# Side-chain swaps in a nanobody against a DUF3293 protein

The target is a DUF3293 domain-containing protein from an Acidimicrobiaceae bacterium.

Target sequence: MREITEELWEEYLTARLDVLLPQGDRVELRDCGTEYFGARSAVVLTAWNPMGEEVDLEENERKNAELAMDLAALSVDFLPCIGSSADTSYREAGFIAFDLDEELAIGLLRKYRQLGYYFALGRTIECRLSDSDEKREVKEISTR

Starting nanobody, numbered sequentially rather than by an antibody scheme: EVQLVESGGGLVQAGGSLRLSCVASGIIVSRAVIAWYRQPPGNERDWVATIIQDNTSYADSVKGRFTVSRDNAKNTLYLQMNSLEPEDTATYYCWDFFKDIWGQGTLVTVSS

Structure prediction before any mutation:
């Protein structure tokens, strides 16, 4: 089990979360919150780099396609999402899923061996860990 | 090398049909999120359609006339365009969301 350092928390809390809307528009979740999506709750998930360990691109893409199939099988609304570091040197493909039950979200995190996820409601975004009750609020909301 | 290459554009009369292709290299189309955009002459790019897995979404202006499909064996996306109107005149691009890669485009001209 990997310990979560303050440096890793900083990466999670400053990440960009770009969502592709059905209309083709691209929005950053910190800028708009879930109010843009009808004030539904949202969870941002990825299947990339299990346990924070880099794997090759083909495996990441294959696992992420499996995650998309899992979300579709749960009949939740979801959209593509990219999480990236503030300097854009690191990025992961994933999805934002709406009104996804927390127990189901944790089950997916365990299946894909993910350290954490983002939870959003209104303009509040939290980074939550999968194997503890630890969570921290993402406080920066861009005014751009 | 990672790239998207559009083809199949040309001149077509209003009411006609045309099928565009987007051939991918270094991208597995069945695992990708790919969208079609178009840029009318002198205007900005407009979204046309997106495919995620087998789910497709369309701009209101093309719903019922355009269809996206995928051929995984050829690693190719298609945009079938029916009932074309002069307003559909544009350069059409495919775009991979996750990789942020654009094709170079293919020109469609719909004559009245």
């Amino acid at each position: 089990m990997r310990e979560i350092t303050e440096e890793l928390w900083e990466e999670y809390l400053t990440a960009r979360l770009d969502v592709l809307l059905p209309q083709g528009d691209r929005v950053e979740l910190r800028d708009c919150g879930t109010e843009y999506f009808g004030a539904r709750s949202a969870v941002v998930l990825t299947a990339w780099n299990p346990m924070g360990e880099e794997v090759d691109l083909e495996e990441n893409e294959r696992k992420n396609a499996e995650l998309a199939m899992d979300l579709a099988a749960l009949s939740v609304d979801f959209l593509p999402c990219i999480g990236s570091s503030a300097d854009t040197s690191y990025r992961e493909a994933g999805f934002i899923a709406f009104d996804l039950d927390e127990e189901l979200a944790i089950g997916l995190l365990r299946k894909y061996r993910q350290l954490g996820y983002y939870f959003a409601l209104g303009r509040t975004i939290e980074c939550r860990l999968s194997d503890s009750d630890e969570k921290r609020e993402v406080k920066e909301i861009s005014t751009r | 090398e990672v790239q998207l290459v559009e083809s199949g554009g040309g001149l077509v009369q209003a009411g006609g049909s045309l099928r565009l292709s987007c051939v991918a290299s270094g991208i597995i189309v069945s695992r990708a999120v790919i969208a079609w955009y178009r840029q009318p002459p002198g205007n900005e790019r407009d979204w046309v359609a997106t495919i995620i897995q087998d789910n497709t979404s369309y701009a209101d202006s093309v719903k019922g006339r355009f269809t996206v499909s995928r051929d995984n064996a050829k690693n190719t996306l298609y945009l079938q365009m029916n009932s074309l109107e002069p307003e559909d005149t544009a350069t059409y691009y495919c775009w991979d969301f996750f990789k942020d890669i654009w094709g170079q485009g293919t020109l469609v001209t719909v004559s009245s």

All structures and effects on binding described here are computed, not measured, and reflect how a structure prediction model judges the interface.

## CDR2 and CDR3

The first candidate, Gln53Asn + Asp100Pro, has lower predicted affinity than the starting nanobody, which remains the template, the best design so far and the one each candidate is built from. Gln53 in CDR2 rests against Ala68 on a target helix, while Asp100 in CDR3 only grazes target Arg26. The variant cannot be placed reliably, so a shorter reach at 53 and a proline-constrained backbone at 100 both remain possible causes.

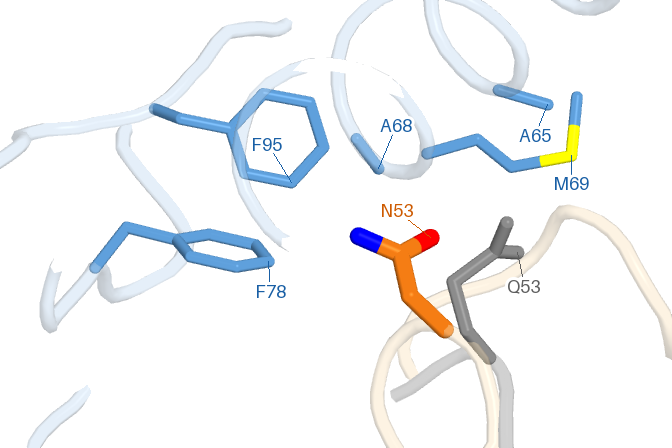
Gln53Asn laid onto the template's pose, with the old side chain gray, the new one orange and target residues, including Ala68, Phe78 and Phe95, blue. Dashes in these pictures mark polar contacts in a single prediction; the text counts only contacts that most of the models share.

Phe97His + Phe98Leu, in CDR3, is predicted to be harmful. The template's Phe97 lies across target Leu20, Arg26, Pro80, Cys81 and Ile82, and its Phe98 meets target Pro80, Ile82, Ala93 and Phe95 while making a backbone hydrogen bond to Arg91. No dependable pose emerges after the swaps. This mostly nonpolar strand surface probably suits two phenyl rings better than a polar histidine and a smaller leucine.

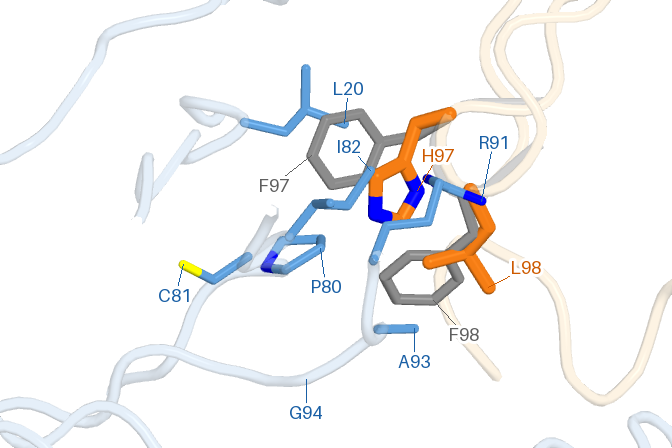
Phe97His + Phe98Leu laid onto the template's pose, among target Leu20, Pro80, Ile82 and Ala93.

With Gln53Phe alone, predicted affinity rises, and this candidate becomes the template. The new CDR2 ring keeps glutamine's contact with target Ala68 and also reaches target Phe78 and Phe95. The likely benefit is that a large hydrophobic group, in place of a polar amide, bridges the helix and the aromatic residues of the neighbouring strands.

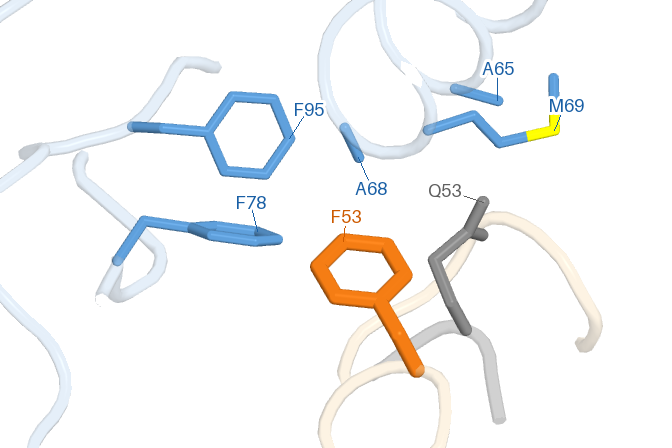
Gln53Phe beside target Ala65, Ala68, Met69, Phe78 and Phe95.

## CDR1, CDR3 and the target helix

Arg31Pro + Phe98Glu weakens the modelled interaction and is set aside. In CDR1, Arg31 leans on target Arg62 and Ala65, whereas proline finds no lasting contact. Glu98 keeps the backbone bond to target Arg91 and gains hydrogen bonds to Trp48 and Asn64, but leaves the target's Pro80 and Ile82. Both it and binder Asp96 now sit near the negative charge of target Glu61. Nearby, binder Lys99 gains target Leu57 and binder Phe97 loses target Arg26. Repulsion and lost nonpolar contact plausibly outweigh the new bonds.

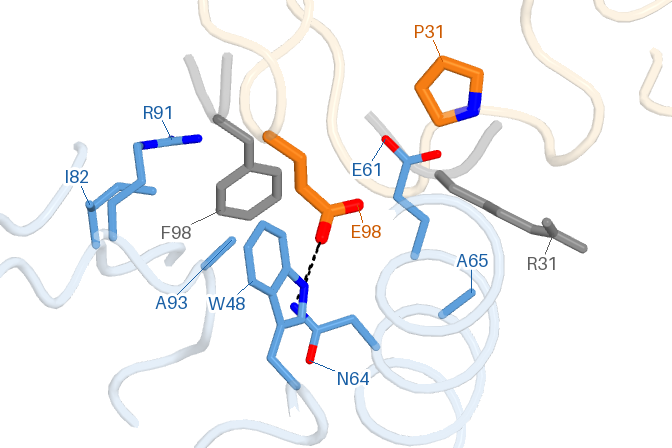
Arg31Pro + Phe98Glu with target Trp48, Glu61, Asn64, Ala65 and Arg91.

## CDR2 beside target Pro22 and Ala68

Ser57Tyr is predicted to be harmless but brings no clear gain, so the template keeps serine. Either side chain at this CDR2 position touches Pro22 in a target loop. The larger ring finds no additional partner, which may be why so little changes.

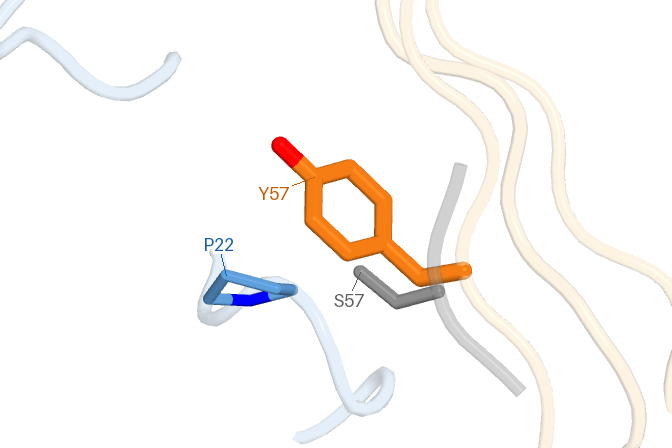
Ser57Tyr next to target Pro22.

Predicted affinity falls sharply with Phe53Asp. The template's ring contacts target Ala68, Phe78 and Phe95, but the aspartate variant has no trustworthy placement. A short carboxylate is costly to remove from water, and these nonpolar side chains presumably offer nothing in return.

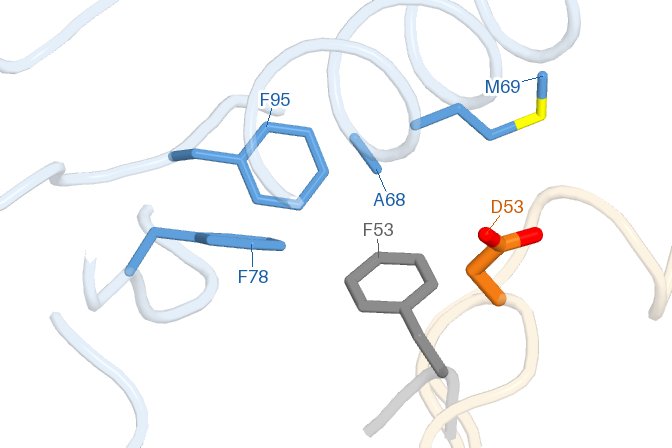
Phe53Asp with target Ala68, Met69, Phe78 and Phe95.

## The strand surface and its surroundings

Thr50Tyr + Phe98Asp is expected to reduce affinity greatly. In the template, Thr50 of CDR2 just brushes target Leu20, Pro22 and Gly24, while Phe98 covers target Pro80, Ile82 and Ala93. The model cannot settle on a complex for the variant. A charge on that nonpolar patch is a likely cause, although crowding by the binder's new Tyr50 cannot be excluded.

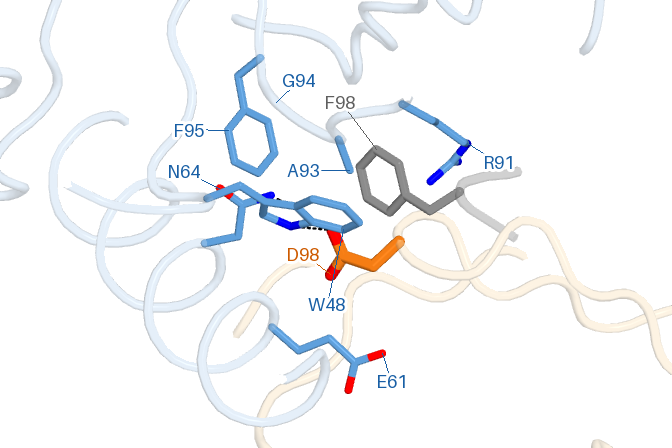
The Phe98Asp swap with target Trp48, Glu61, Asn64, Arg91 and Ala93.

Phe98Ile on its own makes the modelled interaction much weaker. The ring that meets target Pro80, Ile82 and Ala93 is gone, and no convincing binding mode remains. Since isoleucine is also hydrophobic, the site appears to depend on the reach or flat shape of a ring as well.

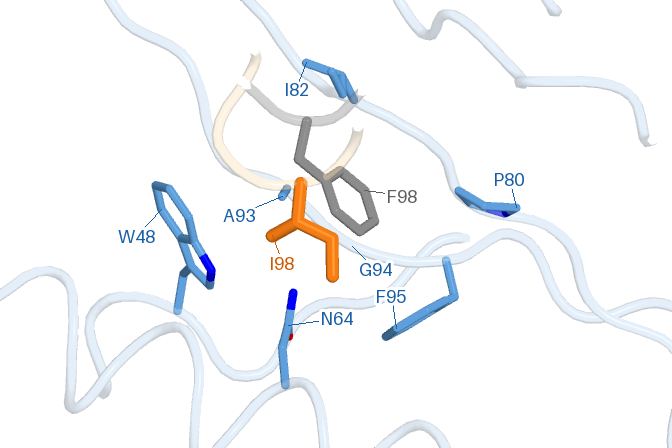
Phe98Ile among target Pro80, Ile82, Ala93, Gly94 and Phe95.

For Ser57Gly + Phe98Val, predicted affinity is far lower than the template's. Glycine removes the side chain that touches target Pro22, and valine is probably too short to span target Pro80, Ile82 and Ala93. With the pose uncertain, contacts cannot divide the loss between the swaps.

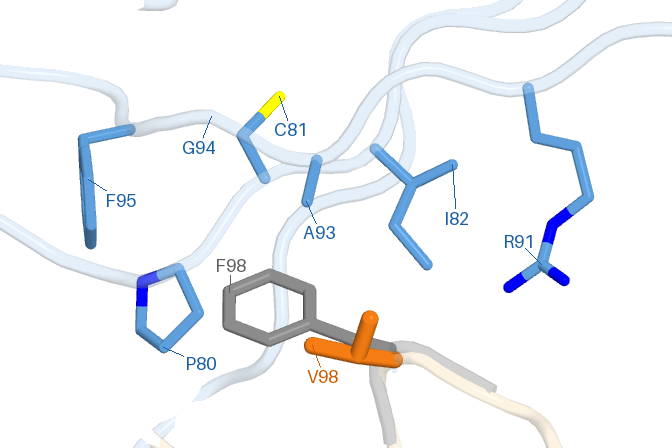
The Phe98Val swap laid onto the template's pose, near target Pro80, Ile82, Arg91 and Ala93.

Phe98Val alone is predicted to be very harmful, so the preceding loss does not require the glycine. Once more, a ring seated on target Pro80, Ile82 and Ala93 gives way to an unresolved interface. Valine and isoleucine both branch close to the backbone, and neither seems able to fill the space that phenylalanine occupies.

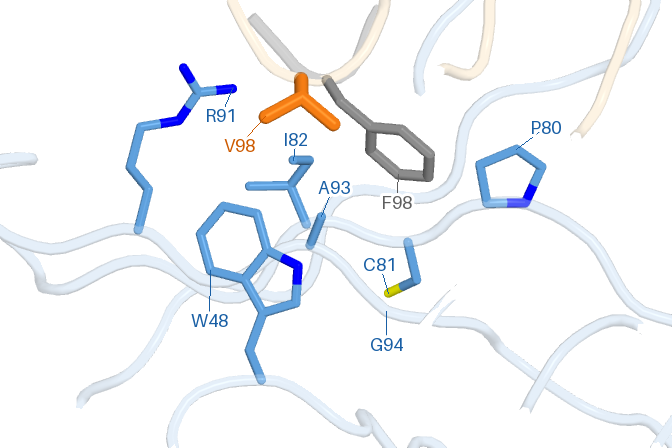
Phe98Val with target Trp48, Pro80, Ile82 and Ala93.

Phe97Tyr + Phe98Trp leaves predicted affinity about the same and is not carried forward. Tyr97 retains target Leu20, Arg26, Pro80 and Ile82, loses Cys81 and adds a hydrogen bond to the backbone of target Asp18. Trp98 retains target Pro80, Ile82 and Ala93 and reaches Phe95, but lacks the backbone bond to target Arg91. Gains and losses may cancel, and the pair suggests that both positions tolerate other large aromatic side chains.

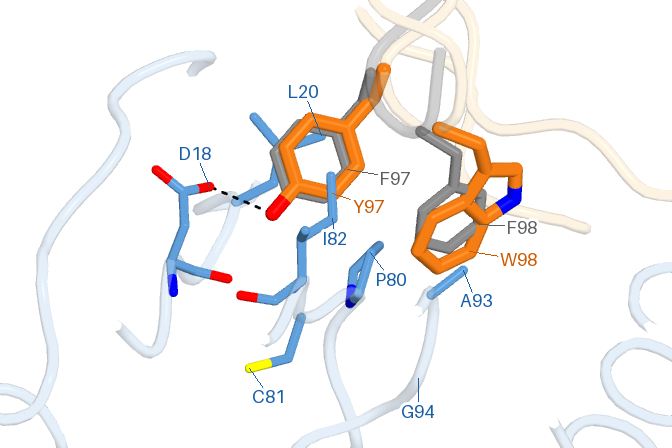
Phe97Tyr + Phe98Trp with target Asp18, Leu20, Pro80, Ile82 and Ala93.

A large drop in predicted affinity follows Phe53Leu + Phe97Thr. The swaps remove one ring from target Ala68, Phe78 and Phe95 and another from the patch around target Leu20, Pro80 and Ile82, and the nanobody's position becomes doubtful. Both replacements probably cover too little nonpolar surface, though their effects are not separated.

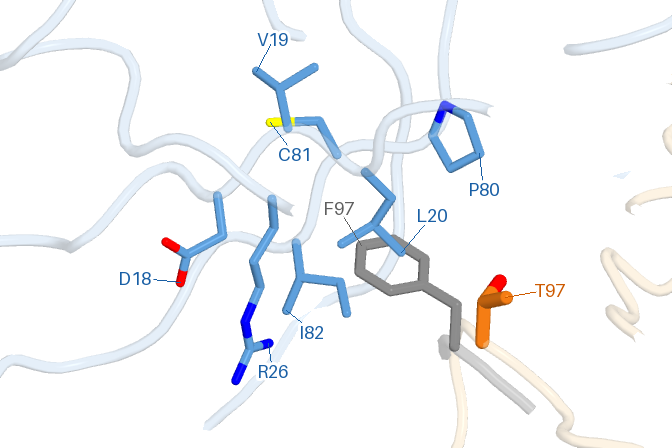
The Phe97Thr swap with target Leu20, Arg26, Pro80, Cys81 and Ile82.

Thr50Arg + Phe98Ile gives a far weaker modelled interaction. A long cation replaces a threonine that only skims target Leu20, Pro22 and Gly24, and the ring over target Pro80, Ile82 and Ala93 is again removed. No reliable complex results. Because Phe98Ile alone produces a large loss, this candidate says little about arginine at binder position 50.

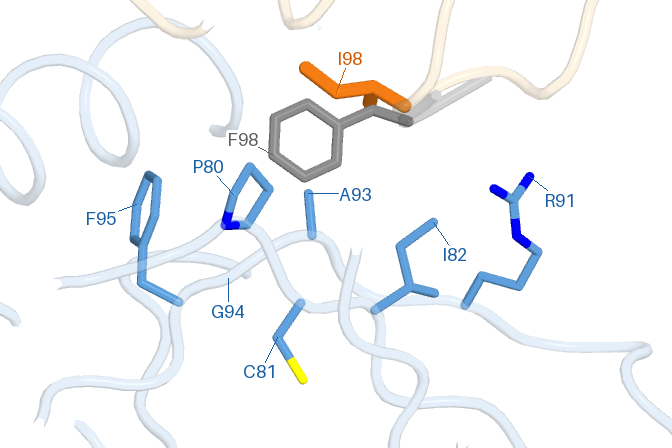
The Phe98Ile swap laid onto the template's pose, beside target Pro80, Ile82, Ala93 and Phe95.

Asp100Gln, in CDR3, is expected to reduce affinity severely. The aspartate makes only glancing contact with target Arg26 and Arg91, and the glutamine variant cannot be positioned with confidence, so direct contacts do not explain the size of the loss. The negative charge may attract those arginines from a distance, or the side chain may help to shape the loop.

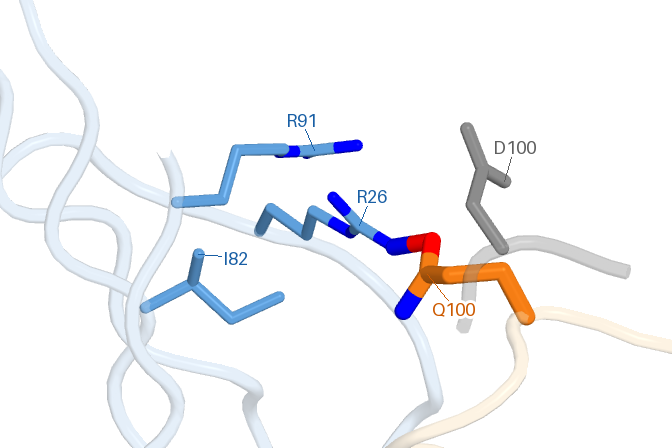
Asp100Gln with target Arg26, Ile82 and Arg91.

With Phe98Gln, predicted affinity falls steeply, and the template still carries only Gln53Phe. No well-defined arrangement replaces the ring's contacts with target Pro80, Ile82 and Ala93. Glutamine reaches further than valine and has no charge, yet its flexible, polar side chain is apparently no substitute for an aromatic face.

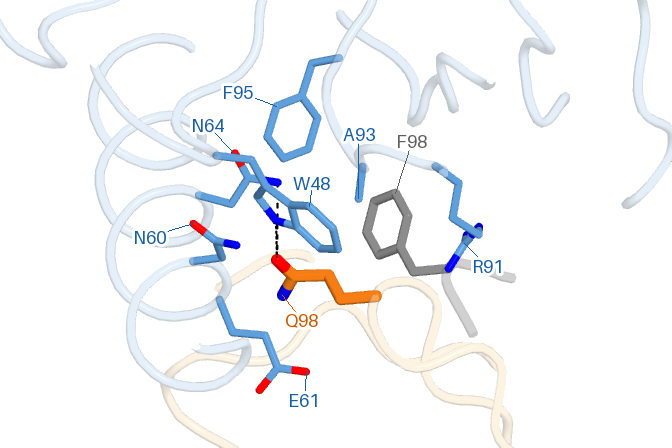
Phe98Gln with target Trp48, Glu61, Asn64, Arg91 and Ala93.

Ile52Phe + Phe98Tyr makes the modelled interaction much stronger, and both swaps enter the template. In CDR2, Phe52 keeps isoleucine's contact with target Pro80 and adds Phe78. Tyr98 preserves the contacts with target Pro80, Ile82 and Ala93 and the backbone bond to Arg91, and gains a hydrogen bond to the backbone of target Gly94. Elsewhere, binder Phe53 picks up target Ala65, and binder Ser57 bonds to the backbone of target Pro22. The pair seems to work by adding interactions while preserving those the two positions already make, but neither swap can be credited alone.

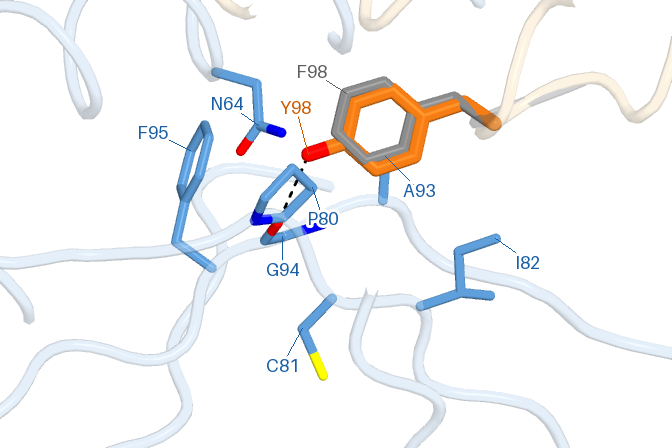
The Phe98Tyr swap among target Pro80, Ile82, Ala93 and Gly94.

## CDR1 and CDR2 along the helix and adjacent strand

Arg31Tyr + Phe53Leu is predicted to be strongly harmful and is not kept. Tyr31 still lies along target Glu61, Arg62 and Ala65, but cannot form the salt bridge that arginine makes with target Glu58 in this template. Leu53 scarcely reaches target Ala68, where phenylalanine engages Ala65, Ala68 and Phe95. A new contact between binder Ile28 and target Glu58 evidently does not compensate. The lost charge pair and the reduced nonpolar contact may both contribute.

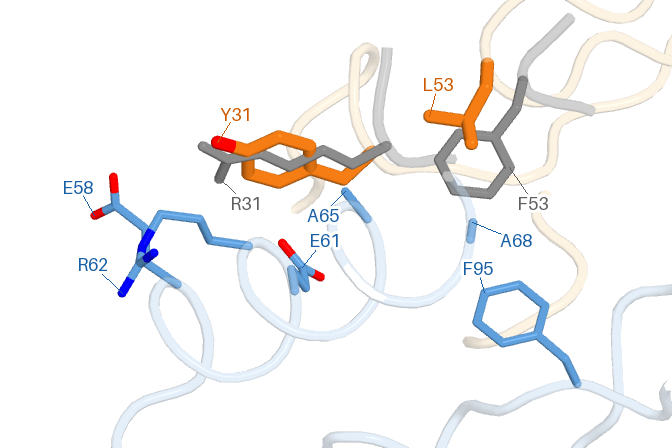
Arg31Tyr + Phe53Leu with target Glu58, Glu61, Arg62, Ala65, Ala68 and Phe95.

Phe52Tyr + Ser57Tyr is expected to enhance affinity, and the candidate becomes the template. Tyr52 stays against target Phe78 and Pro80 and adds a hydrogen bond to the backbone of Phe78. Tyr57 rests on target Pro22, giving up serine's bond to that residue's backbone. Since Ser57Tyr is neutral on an earlier template, the hydroxyl at 52 is the likelier source of the gain, although it is never tested alone.

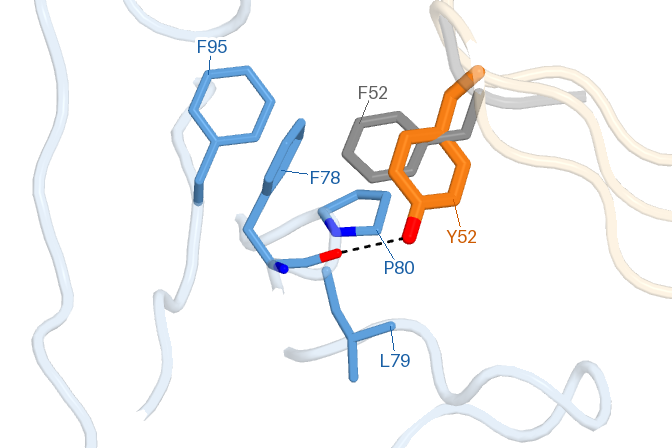
The Phe52Tyr swap with target Phe78, Leu79, Pro80 and Phe95.

## The interface as a whole

The best design overall carries Ile52Tyr + Gln53Phe + Ser57Tyr + Phe98Tyr. Its predicted affinity is much higher than that of the starting nanobody, and its interface is modelled with confidence.

Final sequence: EVQLVESGGGLVQAGGSLRLSCVASGIIVSRAVIAWYRQPPGNERDWVATIYFDNTYYADSVKGRFTVSRDNAKNTLYLQMNSLEPEDTATYYCWDFYKDIWGQGTLVTVSS

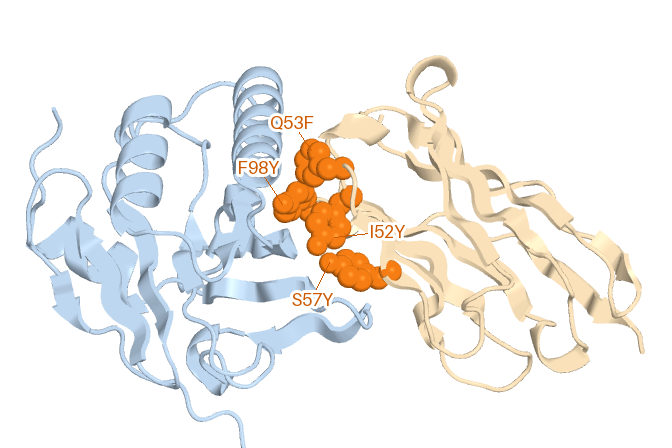
The final complex, with the target pale blue, the binder pale orange and the side chains that differ from the start as orange spheres.

The predictions favor a binder that lays aromatic rings across the target's nonpolar strand surface. In CDR3, they favor large rings at 97 and 98 around target Pro80 and Ile82, with tyrosine at 98 also able to bond to the backbone of target Gly94. In CDR2, they favor phenylalanine at 53, between target Ala68 and Phe95, and tyrosine at 52, bonded to the backbone of target Phe78. Binder position 57 accepts serine or tyrosine.

Around these rings, the favored design keeps Asp100, along with Arg31 and Lys99, which form salt bridges with target Glu58 and Glu61 respectively. Binder Val33, Tyr37, Trp47 and Trp95 also contact the target, but their preferences are untested.

The predictions argue most clearly against aliphatic or non-aromatic polar side chains at binder position 98, aspartate at 53 and glutamine at 100, where sparse contact conceals a sensitive position. Smaller side chains at 97, leucine at 53, bulky residues at 50 and the loss of Arg31 also appear unfavorable, although that evidence comes only from paired swaps and is weakest for position 50. Where a hydrogen bond is to be added, the predictions favor supplying it from a ring that keeps the nonpolar contacts in place.